The starting design was a 90-residue helical minibinder that sat against an ankyrin repeat domain-containing protein from Alphaproteobacteria, using its third helix, the following loop and the start of its fourth helix. All structures and binding effects described here were predicted by a model, and none is an experimental result.

Target sequence: MPSEPIQPNERERQRLHAAFLEAVNIGDIAAVRQALGNGAIDINYAEPGTGLTALHIAAGRNAVAVLRLLIGTGSCDLRVKDAQGRTAAAIAVTVARNPVVGRYLADLQHGTGIAAAPQRRRPGEQTDLG

Starting binder: SAEEDFIKKLEEYKEKHGLSDEFYDSQISKFREYKEISKNFTIEQLEKELKMFQNNLKQLKELGVNPKVLYIAIKYQIKMVKELIEEKKQ

In silico complex, binder last:
Amino acid sequence: MPSEPIQPNERERQRLHAAFLEAVNIGDIAAVRQALGNGAIDINYAEPGTGLTALHIAAGRNAVAVLRLLIGTGSCDLRVKDAQGRTAAAIAVTVARNPVVGRYLADLQHGTGIAAAPQRRRPGEQTDLG
Amino acid sequence: SAEEDFIKKLEEYKEKHGLSDEFYDSQISKFREYKEISKNFTIEQLEKELKMFQNNLKQLKELGVNPKVLYIAIKYQIKMVKELIEEKKQ
């Protein structure tokens, strides 16, 4: 891994994404919406060191409104694992103790959920989200 | 009891929709394990658990998550925690 200095543009990009992730962390919906409208945000940006994306942070904070905003973009990669190997779905279950959010994210990740309006799931479908 | 009601409802669902025996047994085991752990909780801890489960149930509707087994599990965990709170107040 090279130890080259961070370029000025990369420092600005990191600052922009750090601000975006902090808005997610504190649940500032207006700030999150504004950042996503900017076009310069990579919604799947992972925090250096922790590997946490916006989706991980929203899941761990049990921030359902932010979660729906992020998911609603259609651009979240639900398969991203943080530095501990956890998806956002896993964080929802283990950190936030919210199996409903965990099931929601897992269903979206695997393409088995009908997440828009309340809809009947196929009979016999089983998930072990705990 | 909440456990008896949970088992009855889960069994009805299994018969109607064909849950595997392994999944059915795991749900019963998880409910019983939580019941044993929660018997040692204070009333304050149980009230925090109750609020959490009630919020989870509310979010089930908000997010359009509809696996009936999850609904049944949360519903009867709420009932069980309420029973434990009442027992400890006596």

On the binder's third helix, Glu49 formed a salt bridge with target Arg97, and Met52 rested against the same arginine. Binder Gln59 hydrogen-bonded to target Asn98, and binder Glu62 made a backbone hydrogen bond with target Arg68. The binder's Leu60, Leu63, Val65 and Leu70 covered a largely hydrophobic target patch of Pro99, Val100, Val101 and Tyr104, while binder Pro67 lay against target Arg103. Every replacement below was made in the binder and judged against the running best.

The first mutant, glutamate 49 to phenylalanine, was far less likely to bind, by the model. No reliable pose emerged. A neutral ring cannot form the salt bridge that glutamate had made with target Arg97, which was a plausible cause.

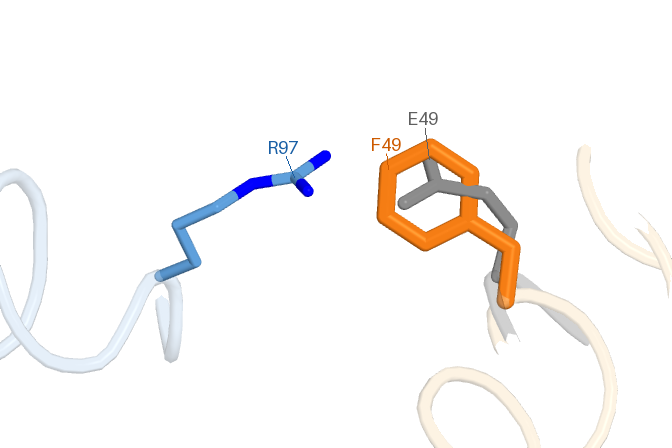
Glutamate 49 to phenylalanine, overlaid on the earlier pose beside target Arg97, with the old side chain gray, the new one orange and the target's residues blue. Each close-up shows one of several predicted models, with close polar atoms joined by dashes; the discussion ignores those that don't recur across predictions.

Changing glutamine 59 to leucine gave a large predicted loss, again without a dependable pose. Glutamine had touched target Val64 and hydrogen-bonded to target Asn98. Leucine has no polar side-chain group to make that bond, which may have mattered in this design.

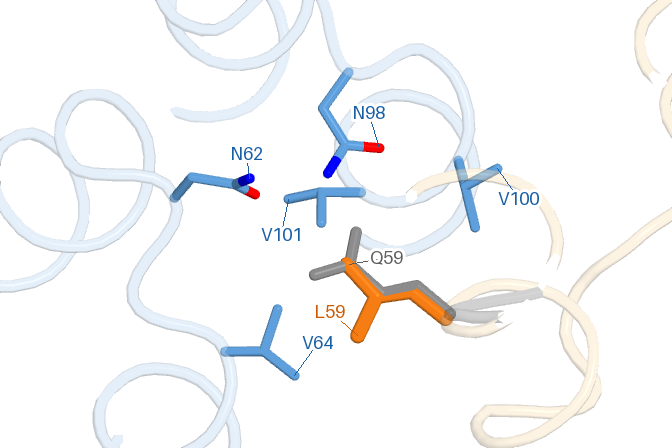
Glutamine 59 to leucine, overlaid on the earlier pose, with target Asn62, Val64, Asn98, Val100 and Val101.

Phenylalanine 23 to arginine, on the second helix, was predicted to bind better and became the running best. Phenylalanine had made no consistent contact with the target, whereas arginine grazed target Glu125 and Gln126, and the binder shifted. Attraction to the glutamate may have helped, but such light contact explained little.

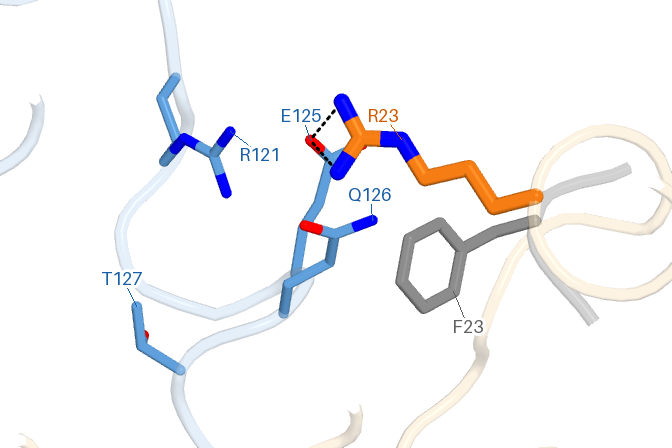
Phenylalanine 23 to arginine, with target Arg121, Glu125, Gln126 and Thr127.

Tried again on this new background, glutamine 59 to leucine left predicted binding about the same. Leucine kept the contact with target Val64 but lacked the hydrogen bond to target Asn98. The pose moved, and binder Leu63 lost touch with target Val64. The cost of this replacement evidently depended on the rest of the design, so the hydrogen bond was not always essential. Glutamine stayed.

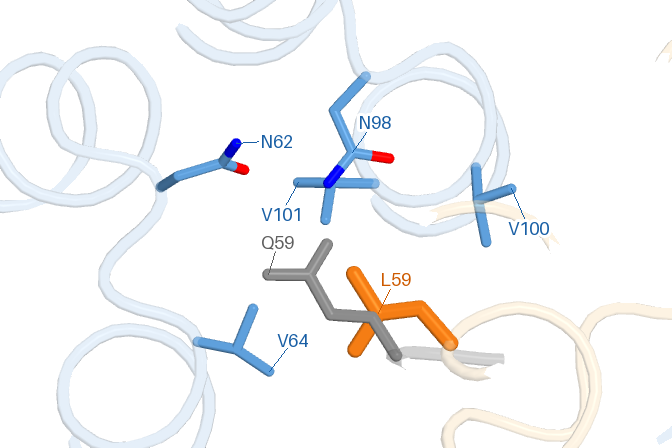
Glutamine 59 to leucine, among target Asn62, Val64, Asn98, Val100 and Val101.

Arginine 23 to lysine also made no real difference to the prediction, and arginine was retained. The binder shifted and lysine found no stable partner, suggesting that arginine's faint contacts with target Glu125 and Gln126 had contributed little.

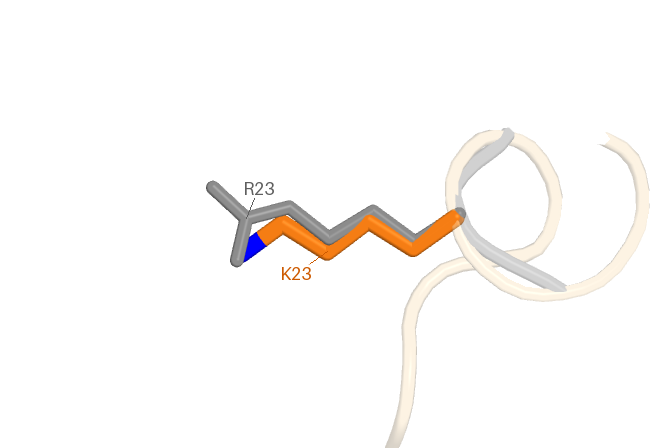
Arginine 23 to lysine, with the old binder overlaid on the new pose and no target residue near enough to draw.

With leucine 63 to isoleucine, the design was predicted to bind far worse and could not be placed with confidence. Leucine, late in the third helix, had nestled among target Val64, Arg68, Val101 and Tyr104. Isoleucine is similarly hydrophobic but branches closer to the backbone, so it probably fitted this site, or the helix, less well.

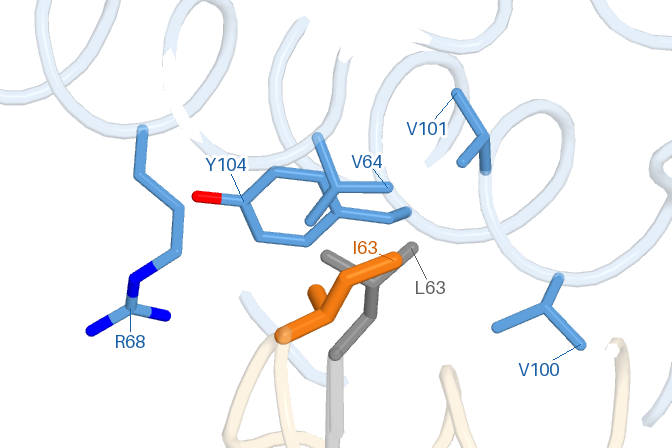
Leucine 63 to isoleucine, with target Val64, Arg68, Val100, Val101 and Tyr104.

Asparagine 56 to aspartate brought a large predicted loss and left the pose uncertain. This third-helix asparagine had lain against target Asn98. Aspartate has nearly the same shape, so the likelier trouble was its negative charge or the loss of the amide's hydrogen-bond donor beside the target loop.

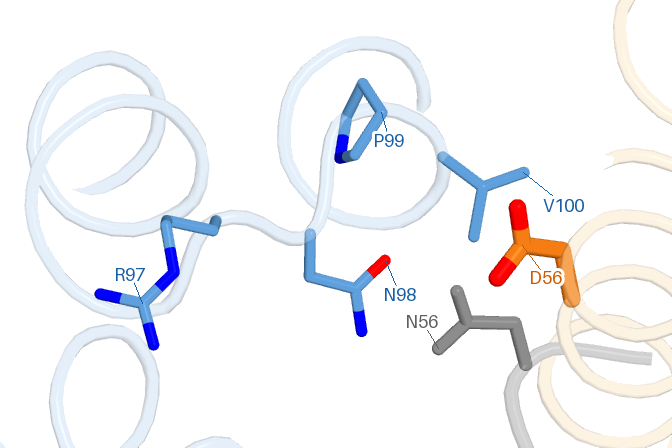
Asparagine 56 to aspartate, beside target Arg97, Asn98, Pro99 and Val100.

A double mutant, leucine 63 to methionine with valine 65 to glutamate, was much less likely to bind, by the model, and yielded no trustworthy complex. Binder Val65 had reached from the loop to target Val100, Arg103 and Tyr104. A carboxylate may have been costly on that mostly nonpolar surface, but the leucine site changed too, so neither replacement could be blamed alone.

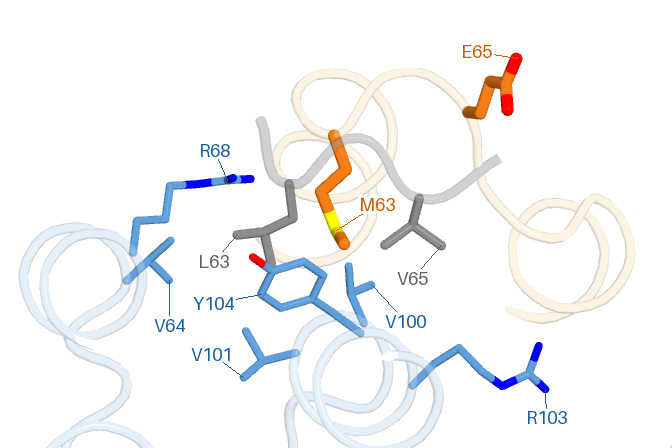
Leucine 63 to methionine and valine 65 to glutamate, with target Val64, Arg68, Val100, Val101, Arg103 and Tyr104.

In the same loop, proline 67 to aspartate produced a predicted gain and was carried forward. In the running best, proline had only brushed target Thr127. The pose adjusted, and aspartate settled against target Arg103 in a salt bridge, a charge pairing that probably accounted for the improvement.

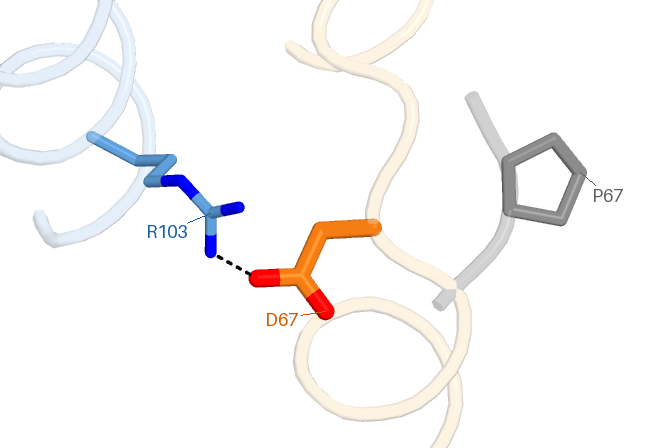
Proline 67 to aspartate beside target Arg103, with the old binder overlaid on the new pose.

Glutamine 59 to aspartate was predicted to bind better and joined the running best. Both residues hydrogen-bonded to target Asn98, so the contacts did not explain the difference. A shorter, charged acceptor might have suited a target face bearing several arginines.

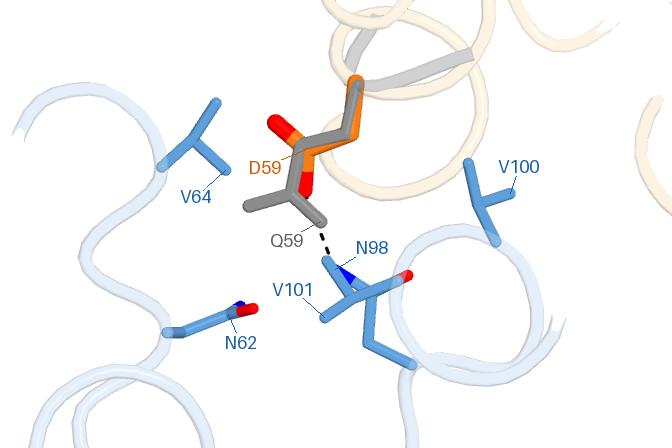
Glutamine 59 to aspartate near target Asn62, Val64, Asn98, Val100 and Val101, with the old binder overlaid on the new pose.

Together, leucine 60 to tyrosine and glutamate 62 to tyrosine made the design more likely to bind, by the model, and both were kept. Binder Tyr60 lay on target Val100, as leucine had. Where binder Glu62 had only skimmed target Val64 and Arg68, tyrosine packed against both and made a backbone hydrogen bond with the arginine. Binder Asp59 also gained contact with target Val100. An aromatic ring offers a broad surface to valine and arginine side chains, but this mutant alone could not divide the credit.

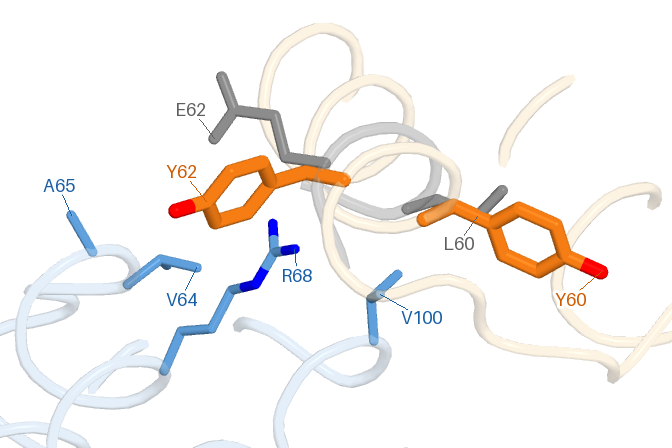
Leucine 60 to tyrosine and glutamate 62 to tyrosine, with target Val64, Ala65, Arg68 and Val100.

Combining glutamate 49 to arginine with tyrosine 62 to phenylalanine caused a large predicted loss. Phenylalanine preserved tyrosine's contacts and added target Ala65, but the new arginine had no lasting partner, and the salt bridge to target Arg97 was gone. As the pose shifted, binder Asn56 lost its hydrogen bond to the backbone of target Arg97 and its contact with target Asn98, and binder Val65 left target Arg103. The charge reversal was the stronger suspect, given the earlier result at position 49, though it was not tested alone.

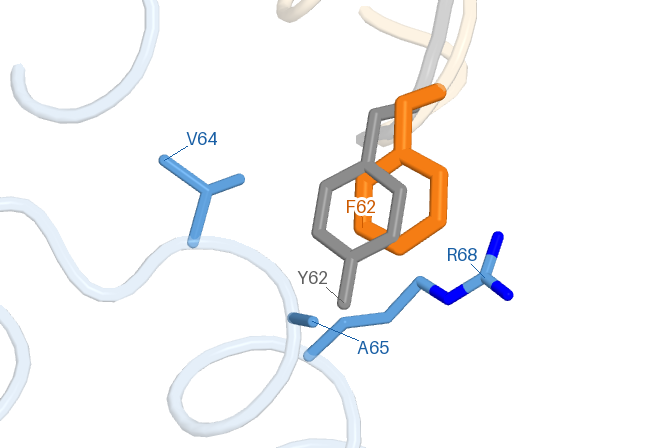
Tyrosine 62 to phenylalanine near target Val64, Ala65 and Arg68, with the old binder overlaid on the new pose.

Aspartate 67 to leucine was predicted to bind worse. Leucine still touched target Arg103 but could not pair with its charge, supporting the idea that the salt bridge was what set aspartate above both leucine and proline.

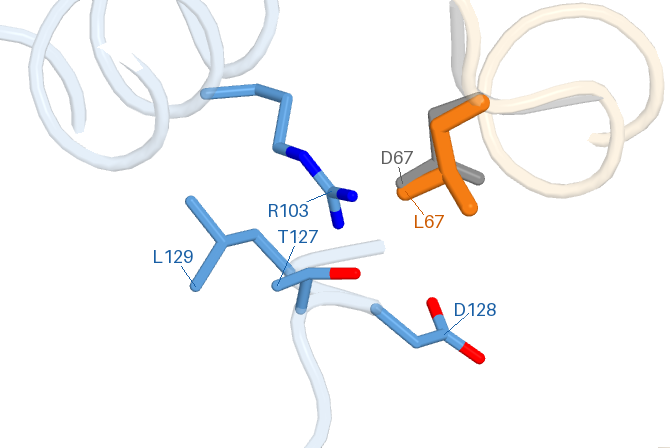
Aspartate 67 to leucine near target Arg103, Thr127, Asp128 and Leu129, with the old binder overlaid on the new pose.

Changing asparagine 56 to isoleucine made binding far less likely, by the model, with no convincing placement on the target. Asparagine had hydrogen-bonded to the backbone of target Arg97 and rested on target Asn98. Neither isoleucine nor aspartate offers a side-chain donor, which could explain why both fared poorly.

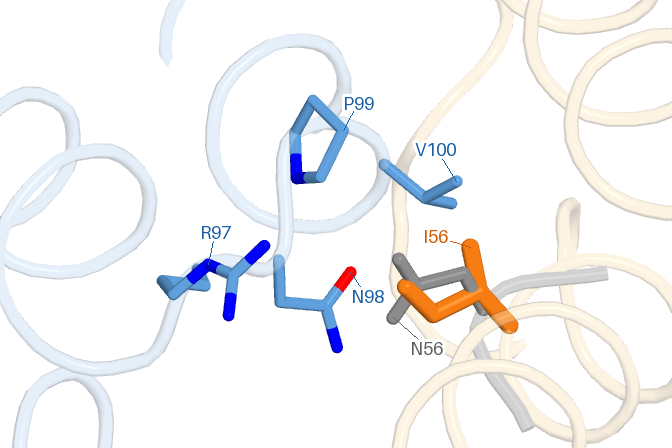
Asparagine 56 to isoleucine, overlaid on the earlier pose, with target Arg97, Asn98, Pro99 and Val100.

Leucine 63 to methionine, now by itself, was a predicted loss. Methionine held on to target Val64 and Tyr104 but no longer met target Arg68 or Val101, and binder Asp59 lost contact with target Val64. Alongside the isoleucine result, this suggested that leucine's particular shape mattered beyond its hydrophobicity.

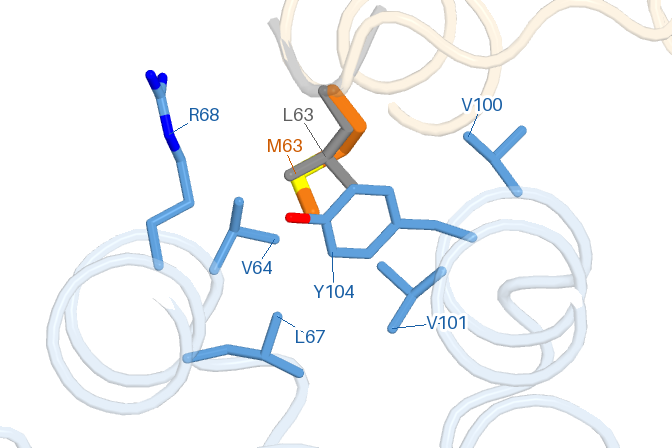
Leucine 63 to methionine, with target Val64, Leu67, Arg68, Val100, Val101 and Tyr104.

Reverting tyrosine 60 to leucine left predicted binding essentially unchanged, and tyrosine remained. Either side chain covered target Val100. The earlier gain from the two tyrosines therefore probably came mainly from binder Tyr62.

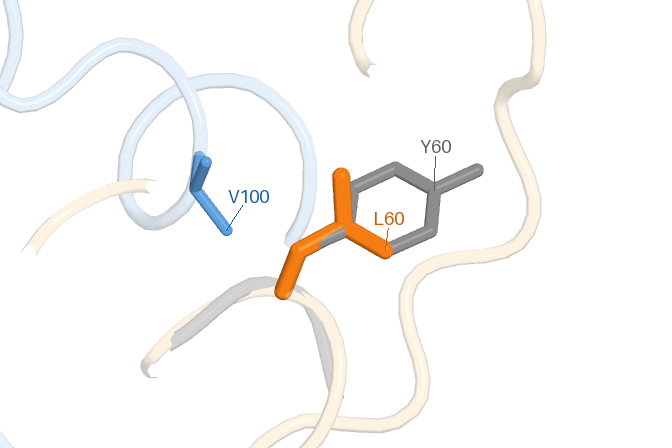
Tyrosine 60 to leucine, beside target Val100.

The best design overall carried five replacements: phenylalanine 23 to arginine, glutamine 59 to aspartate, leucine 60 to tyrosine, glutamate 62 to tyrosine and proline 67 to aspartate. It was predicted to bind far better than the start, with a confidently modelled interface.

Final binder: SAEEDFIKKLEEYKEKHGLSDERYDSQISKFREYKEISKNFTIEQLEKELKMFQNNLKDYKYLGVNDKVLYIAIKYQIKMVKELIEEKKQ

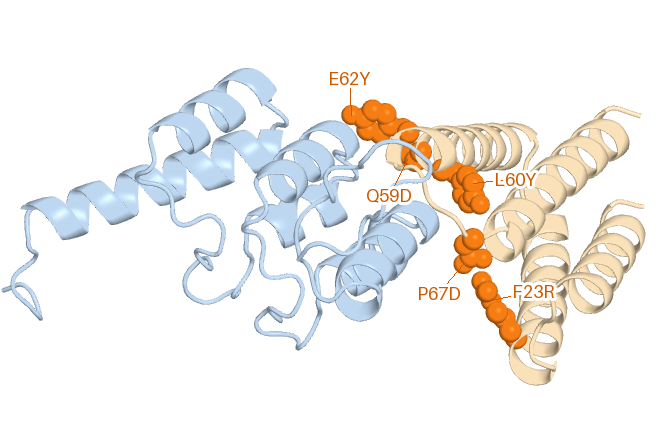
The whole final complex, with the target pale blue, the binder pale orange and the side chains that differ from the start as orange spheres.

Against this target, the predictions favored a closely fitting hydrophobic center flanked by acidic side chains. In the center, binder Leu63 sat among target Val64, Arg68, Val101 and Tyr104, while binder Val65, Leu70 and either leucine or tyrosine at position 60 covered target Val100. An aromatic residue at binder position 62 appeared to extend that packing over target Val64 and Arg68. On the flanks, binder Glu49 paired with target Arg97 and binder Asp67 with target Arg103. The target loop at Arg97 and Asn98 was best served by hydrogen bonds from binder Asn56 and Asp59. Arginine and lysine did about equally well at binder position 23, for unclear reasons, since the final arginine lay near the like charge of target Arg103.

The predictions argued against removing either salt bridge, giving up the amide at binder position 56, or exchanging binder Leu63 even for isoleucine or methionine. A charge at binder position 65 also looked risky, although it was only tried alongside another replacement.